Shaping an antibody against an ArnR1-like winged helix domain

A glutamate stands out from a helix of the target, an ArnR1-like winged helix-turn-helix domain-containing protein from a bacteriophage, with hydrophobic residues on one side and a second acid on the other. The binder is an antibody Fv. All structures and binding outcomes here come from computation, and none is a measurement.

Target: MNTIDRKFQIKLLKEMLKVYPHEYVNYPTSSTPISRELLSNLEDLVSRGFIEIRTHEGDEGRIDAIMTNITEEGRKFLATLSD

Starting design: VH: EVQLQQSGPELVKPGASVKISCKTSGYTINKYIMYWVKQSLGKSLEWIGGNFPILGTVTYKQFFKGKATLTVDKSSSTAYMELRSLTSEDSAVYYCARYATAPYLVIDFWGQGTSVTVSS VL: DIVMTQSQKFMSTSVGDRVSVTCKSSQNIENYLAWYQQKPGQSPKALIYSATNRFSGVPDHFTGSGSGTDFTLTISNVQSADLAEYFCQQLDSRPWTFGGGTKLEIK

Backbone model:
Amino acid sequence: MNTIDRKFQIKLLKEMLKVYPHEYVNYPTSSTPISRELLSNLEDLVSRGFIEIRTHEGDEGRIDAIMTNITEEGRKFLATLSD
Amino acid sequence: EVQLQQSGPELVKPGASVKISCKTSGYTINKYIMYWVKQSLGKSLEWIGGNFPILGTVTYKQFFKGKATLTVDKSSSTAYMELRSLTSEDSAVYYCARYATAPYLVIDFWGQGTSVTVSS
Amino acid sequence: DIVMTQSQKFMSTSVGDRVSVTCKSSQNIENYLAWYQQKPGQSPKALIYSATNRFSGVPDHFTGSGSGTDFTLTISNVQSADLAEYFCQQLDSRPWTFGGGTKLEIK
Repeated sequence: MNTIDRKFQIKLLKEMLKVYPHEYVNYPTSSTPISRELLSNLEDLVSRGFIEIRTHEGDEGRIDAIMTNITEEGRKFLATLSD
Repeated sequence: EVQLQQSGPELVKPGASVKISCKTSGYTINKYIMYWVKQSLGKSLEWIGGNFPILGTVTYKQFFKGKATLTVDKSSSTAYMELRSLTSEDSAVYYCARYATAPYLVIDFWGQGTSVTVSS
Repeated sequence: DIVMTQSQKFMSTSVGDRVSVTCKSSQNIENYLAWYQQKPGQSPKALIYSATNRFSGVPDHFTGSGSGTDFTLTISNVQSADLAEYFCQQLDSRPWTFGGGTKLEIK
């Protein structure tokens, strides 16, 4: 069962919106690797049509960057979230 | 041209396992979520789960957790579904199905189906 | 789970007629609905996405309509090649669920 966190997803979408129309980039570091929770929530956002995604793989096929772009549908979703 | 070519029919005994392959061509397997769908004879379609290879994530409908295992081999552009501990209720046609996300949100290409028959 | 109901399991019609296949969801799914056609002995094929948009290559006598909870696939000027089973699917919330299907028979 995937760990899907709506509050975390909204935070991610807001970060992507800050750099729109440019891609938002997630880099793993030696101290902050890409977590399974992040991946599960990104997959859910893709499946709902709120983001587009691509990755860059380094040596050994490991993800060394995740690039996301919030879609029109994702922006509409955020716009419906008034305080 | 997008094609999803599935492995051939399986006739198996109860308790066995099968592994269905879905070889893709005409697109990059990483870019799309691959769904698997069950269709029992004379019944509707049932979503089993999905694999998103670019992220390495797998999701399952609760009923199929422990029954199905979804994997992808990126080097051969082939998706797999293994079904374990088969019973007569698992007799069905199984499809691999490419999911087109935004702006569509639809399964845009289906494999030809793999018939699994569990004989008592 | 969102339940998708196609109350018409079988429909019989004649070439040239207009038929409507209905689909209801157990909760508001906005326009996140797809329609599929499955001809005898074949795998399903996409017809409609986002409730109303024809997928590439789909003849214009197929029309999707509705939003929220009530959806309709309309087949105008039915052809013999439209002999098939038609399924709706919601894509709003996991698990993704299908309607029970409607088999269209052509006299």

H: and L: mark heavy and light chain residues, while target residues have no prefix. Numbering is sequential along each chain. The glutamate is E43, and its helix also carries L39, L42, D44, V46, S47 and R48, followed by a turn at G49 and a strand through I53 to T55. Each variant is built on, and compared with, the best so far, called the working design.

What does H:T57->S do in CDR-H2, where the threonine rests against L39 and E43? The variant is predicted to bind worse and is set aside. Serine still meets E43 but no longer L39, suggesting that threonine's methyl group supplies useful hydrophobic contact.

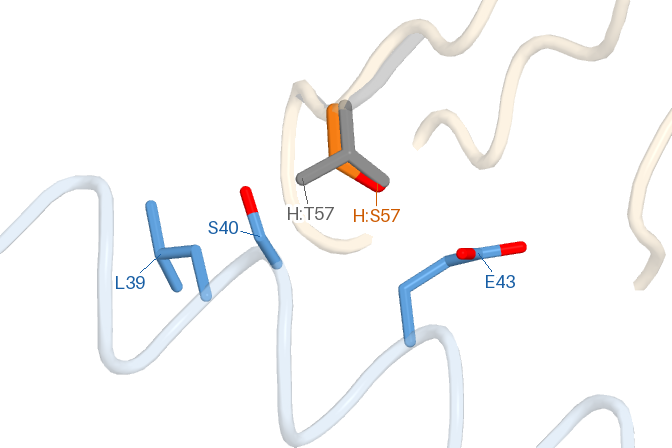
H:T57->S near L39, S40 and E43, with the old side chain gray, the new one orange and target residues blue. Each close-up shows one of several predicted models, with close polar atoms joined by dashes; only those that persist from model to model count as bonds in the text.

How does H:A102->S fare in CDR-H3, where the alanine lies against G49? It is predicted to be neutral and is not adopted. Serine keeps that contact, and its hydroxyl apparently finds no partner on the target.

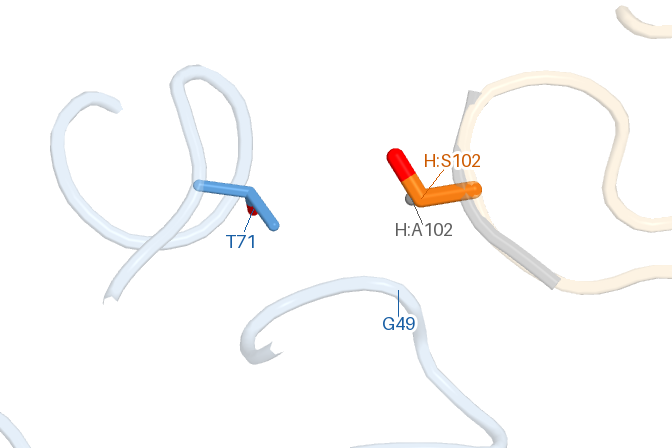
H:A102->S beside G49 and T71.

What follows from L:R94->T, replacing the CDR-L3 arginine that forms salt bridges with E43 and D44 and a hydrogen bond to S47? A weaker binder is expected, so arginine stays. Threonine makes no lasting target contact. H:T57 gains a hydrogen bond to E43, but this probably cannot replace a long, positive side chain between the acids.

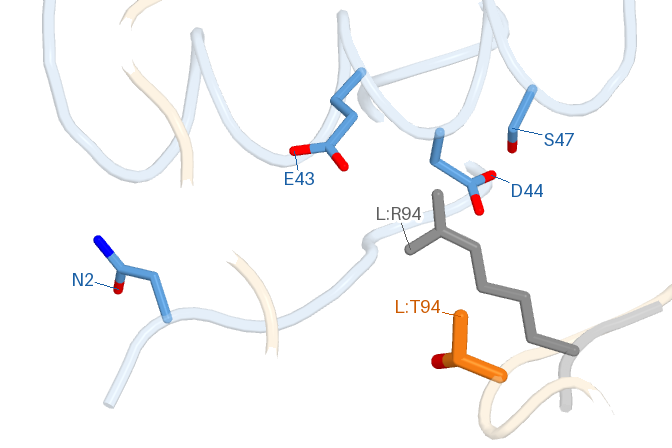
L:R94->T with N2, E43, D44 and S47.

What happens when H:Y99->N is paired with L:W96->M? The CDR-H3 tyrosine covers S47 and hydrogen bonds to its backbone, while the CDR-L3 tryptophan only grazes S47. The pair is predicted to be deleterious and is dropped. Asparagine merely brushes V46 and S47, and methionine has no stable contact. Nearby, H:T101 leaves V46 and L:Y32 loses its hydrogen bond to E73, although a few contacts form elsewhere. Losing the tyrosine's hold is a plausible cause, but the substitutions cannot be separated.

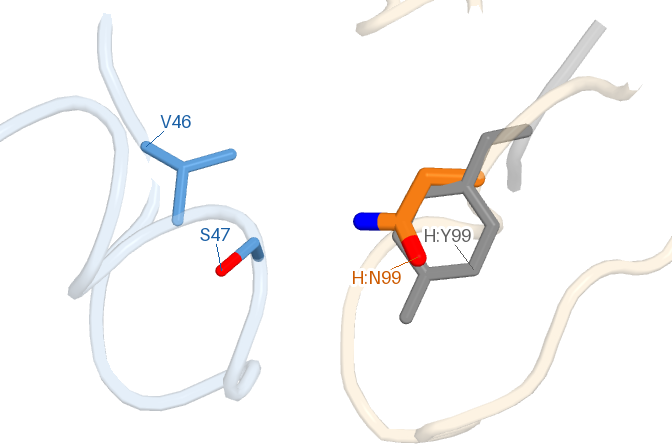
H:Y99->N beside V46 and S47.

What about H:I54->L, at a CDR-H2 position lying along strand residues R54 and T55? This variant is expected to be a stronger binder and becomes the working design. Leucine keeps T55 and trades R54 for I53. Branching farther from the backbone may help it settle against that hydrophobic side chain.

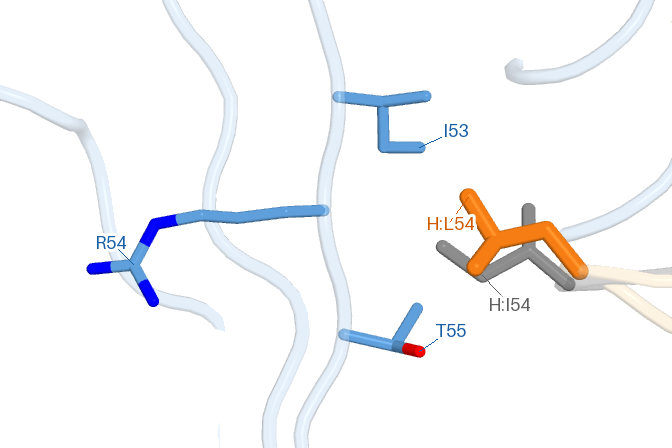
H:I54->L against I53, R54 and T55.

How do H:L55->I and L:W96->Q perform together? The CDR-H2 leucine nestles among L39, L42, E43 and I53, and the tryptophan skims S47 and R48. Binding is predicted to be about the same, and neither is kept. Isoleucine holds the leucine's contacts except L42, and glutamine just brushes S47. L:R94 loses its salt bridge to D44, while H:T59 gains a hydrogen bond to E43. These shifts may offset one another.

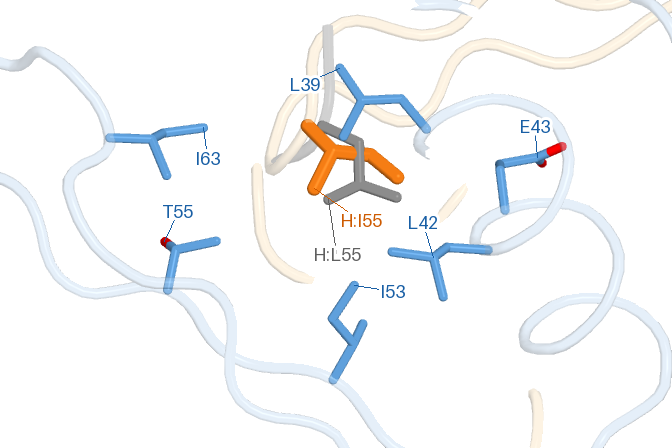
H:L55->I among L39, L42, E43 and I53.

What comes of combining H:Y99->V with L:Y32->F? The first tyrosine bonds to the S47 backbone, and the second, in CDR-L1, to E73. A much weaker binder is expected, and both tyrosines stay. Valine makes no lasting contact, and phenylalanine, lacking the hydroxyl, lies against F50 instead. The L:L91 backbone gains a hydrogen bond to R48, but H:T57 leaves E43, H:T101 leaves V46, and L:R94 loses its bond to S47. The hold on the helix seems to loosen broadly, though neither substitution can be blamed alone.

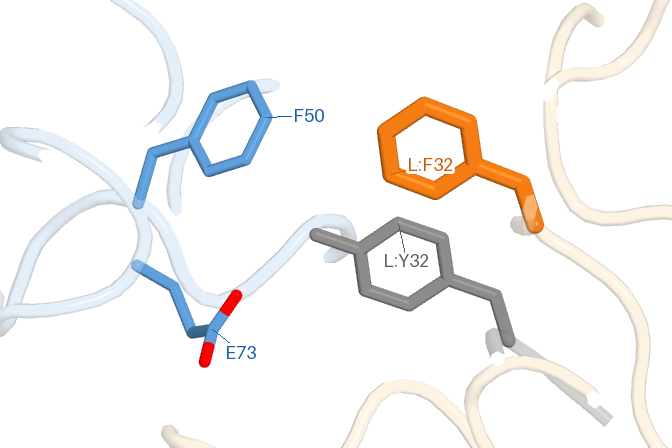
L:Y32->F near F50 and E73.

What is the effect of H:L105->V, shortening the CDR-H3 leucine that leans on R48? It is predicted to be neutral, so leucine remains. Valine still reaches R48, which may be all this position needs. L:Y32 exchanges its E73 bond for contact with F50, and H:T57 and H:T101 slip from E43 and V46, at no evident net cost.

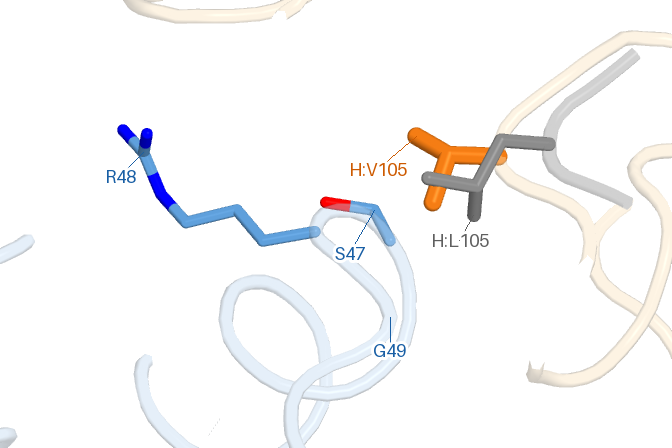
H:L105->V beside S47, R48 and G49.

Where does H:G56->V with L:Y32->S lead? The CDR-H2 glycine hydrogen bonds through its backbone to R36, and the tyrosine bonds to E73. Predicted binding is essentially unchanged, and the working design stands. Valine preserves the backbone bond, while serine has no stable target contact. Unless valine compensates, the E73 bond is dispensable, which points toward H:Y99 as the likelier source of the loss when both tyrosines were replaced.

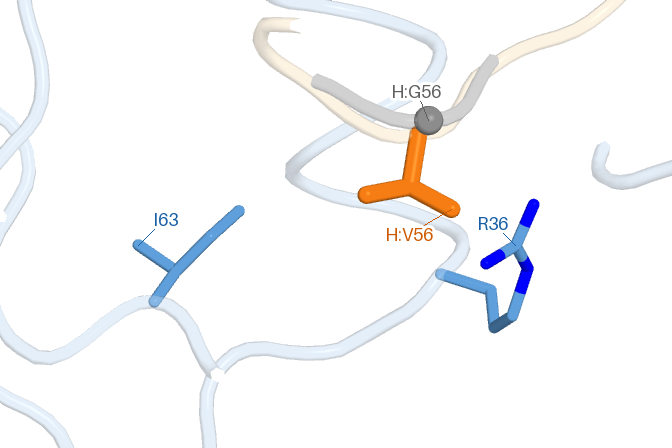
H:G56->V near R36 and I63.

What does H:F52->W do to the CDR-H2 ring seated against E43, V46 and I53? The variant is predicted to bind far worse and is discarded. Tryptophan touches the same residues, but H:L54 loses I53, H:L55 loses L42, and the framework residue H:K74 loses its salt bridge to E57. The larger ring probably props its neighbors away from the target.

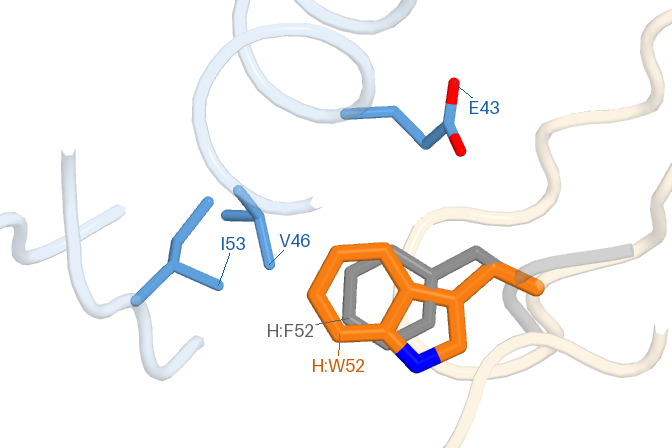
H:F52->W against E43, V46 and I53.

How does H:I29->F turn out, at a CDR-H1 position with no lasting target contact? It is predicted to be beneficial and joins the working design. Phenylalanine makes no lasting contact either, so the interface contacts do not explain the gain. Better support of the loop from within the antibody is one possibility.

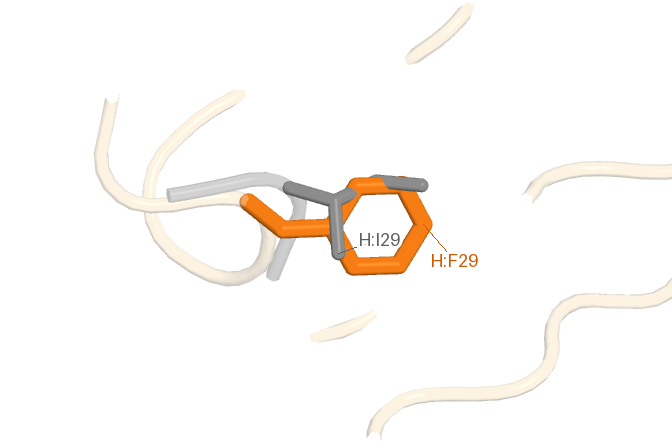
H:I29->F, with no target residue close enough to be drawn.

What results from H:L54->M together with H:A100->G? The leucine touches I53 and T55, while the CDR-H3 alanine has no stable target contact. The pair is predicted to bind better, and both are carried forward. Methionine spans I53, R54 and T55, and glycine remains out of contact. H:L105 now also reaches G49, while H:T101 leaves V46. A flexible side chain may follow the strand more closely, or glycine may let CDR-H3 resettle, and the credit cannot be assigned.

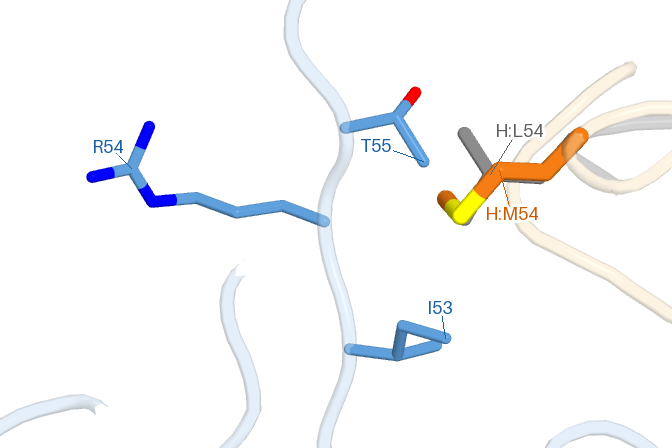
H:L54->M along I53, R54 and T55.

What does H:L105->V do in this setting, with the leucine touching both R48 and G49? Again it is predicted to be neutral and is not retained. Valine keeps only R48. H:T57 switches to hydrogen bonding with E43, L:Y32 moves from E73 to F50, and L:R94 loses its S47 bond. The extra reach to G49 seems to matter little.

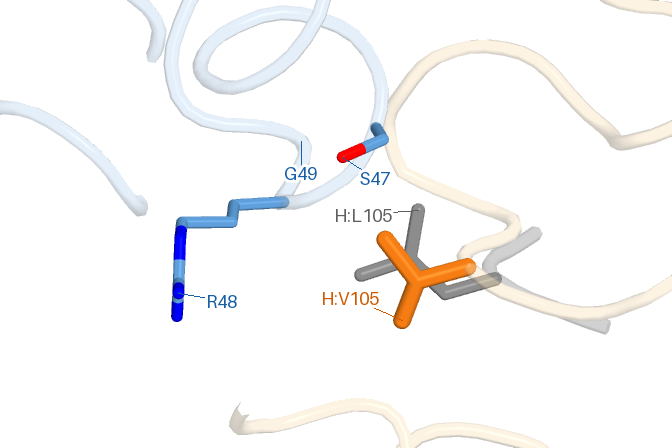
H:L105->V with S47, R48 and G49.

What happens with H:F52->V, a smaller side chain where the ring meets E43, V46 and I53? The substitution is predicted to be strongly deleterious, and phenylalanine stays. Valine reaches only E43, while H:I33 loses E43 and S47 and H:M54 loses R54. A new backbone hydrogen bond from H:M54 to T55 and a salt bridge from L:D92 to R48 do not compensate. Taken with tryptophan, this suggests a hydrophobic patch with a narrow size preference.

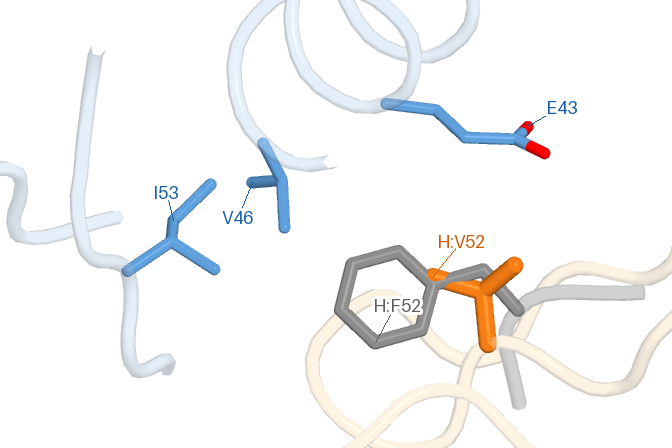
H:F52->V facing E43, V46 and I53.

How does L:R94->Y fare in place of the arginine that links E43, D44 and S47? It is expected to be a weaker binder and is not taken up. Tyrosine lies against D44 and keeps the S47 hydrogen bond, but forms no salt bridge. Since threonine is also predicted to bind worse, the missing positive charge is the likely common cause.

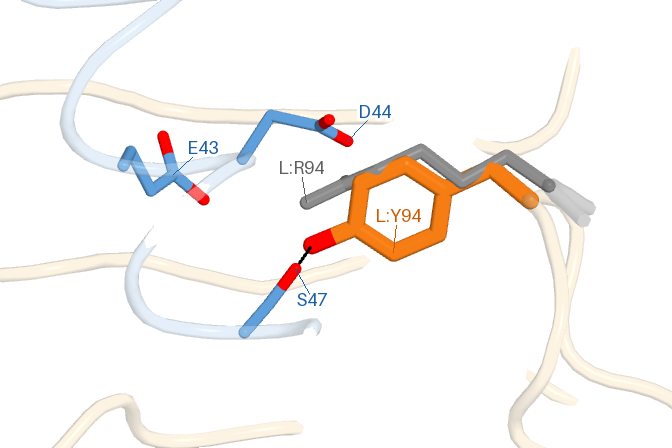
L:R94->Y beside E43, D44 and S47.

The best design overall carries H:I29->F, H:I54->M (by way of leucine) and H:A100->G. It is predicted to bind far better than the start, with a confidently modelled interface.

Final design: VH: EVQLQQSGPELVKPGASVKISCKTSGYTFNKYIMYWVKQSLGKSLEWIGGNFPMLGTVTYKQFFKGKATLTVDKSSSTAYMELRSLTSEDSAVYYCARYGTAPYLVIDFWGQGTSVTVSS VL: DIVMTQSQKFMSTSVGDRVSVTCKSSQNIENYLAWYQQKPGQSPKALIYSATNRFSGVPDHFTGSGSGTDFTLTISNVQSADLAEYFCQQLDSRPWTFGGGTKLEIK

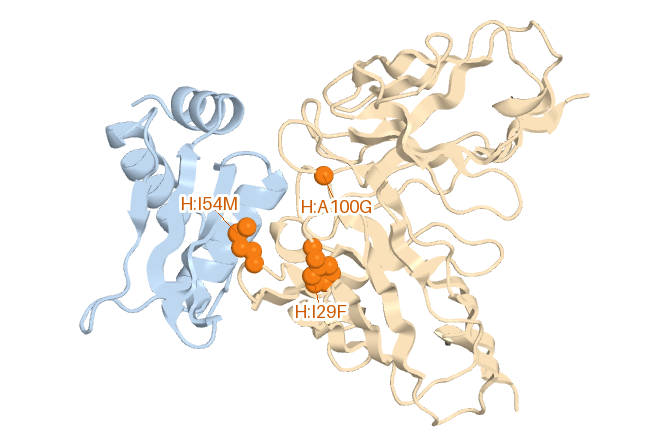
The final complex, with the target pale blue, the binder pale orange and side chains that differ from the start as orange spheres.

For this target, the predictions favor a closely fitted hydrophobic CDR-H2 and polar anchors on the helix. Phenylalanine suits H:52 over V46 and I53, supported by leucine at H:55, threonine at H:57 against L39, and leucine or methionine at H:54 along the strand. Arginine is favored at L:94 to pair with E43 and D44, and tyrosine at H:99 to hold S47, although that position was changed only alongside others. Away from the target, phenylalanine is favored at H:29, and glycine at H:100 has support only together with H:M54. H:102 and H:105 accept modest changes, and the bond to E73 appears optional. The predictions argue against enlarging or shrinking H:F52, removing the charge of L:R94, trimming H:T57, or giving up the ring and hydroxyl of H:Y99.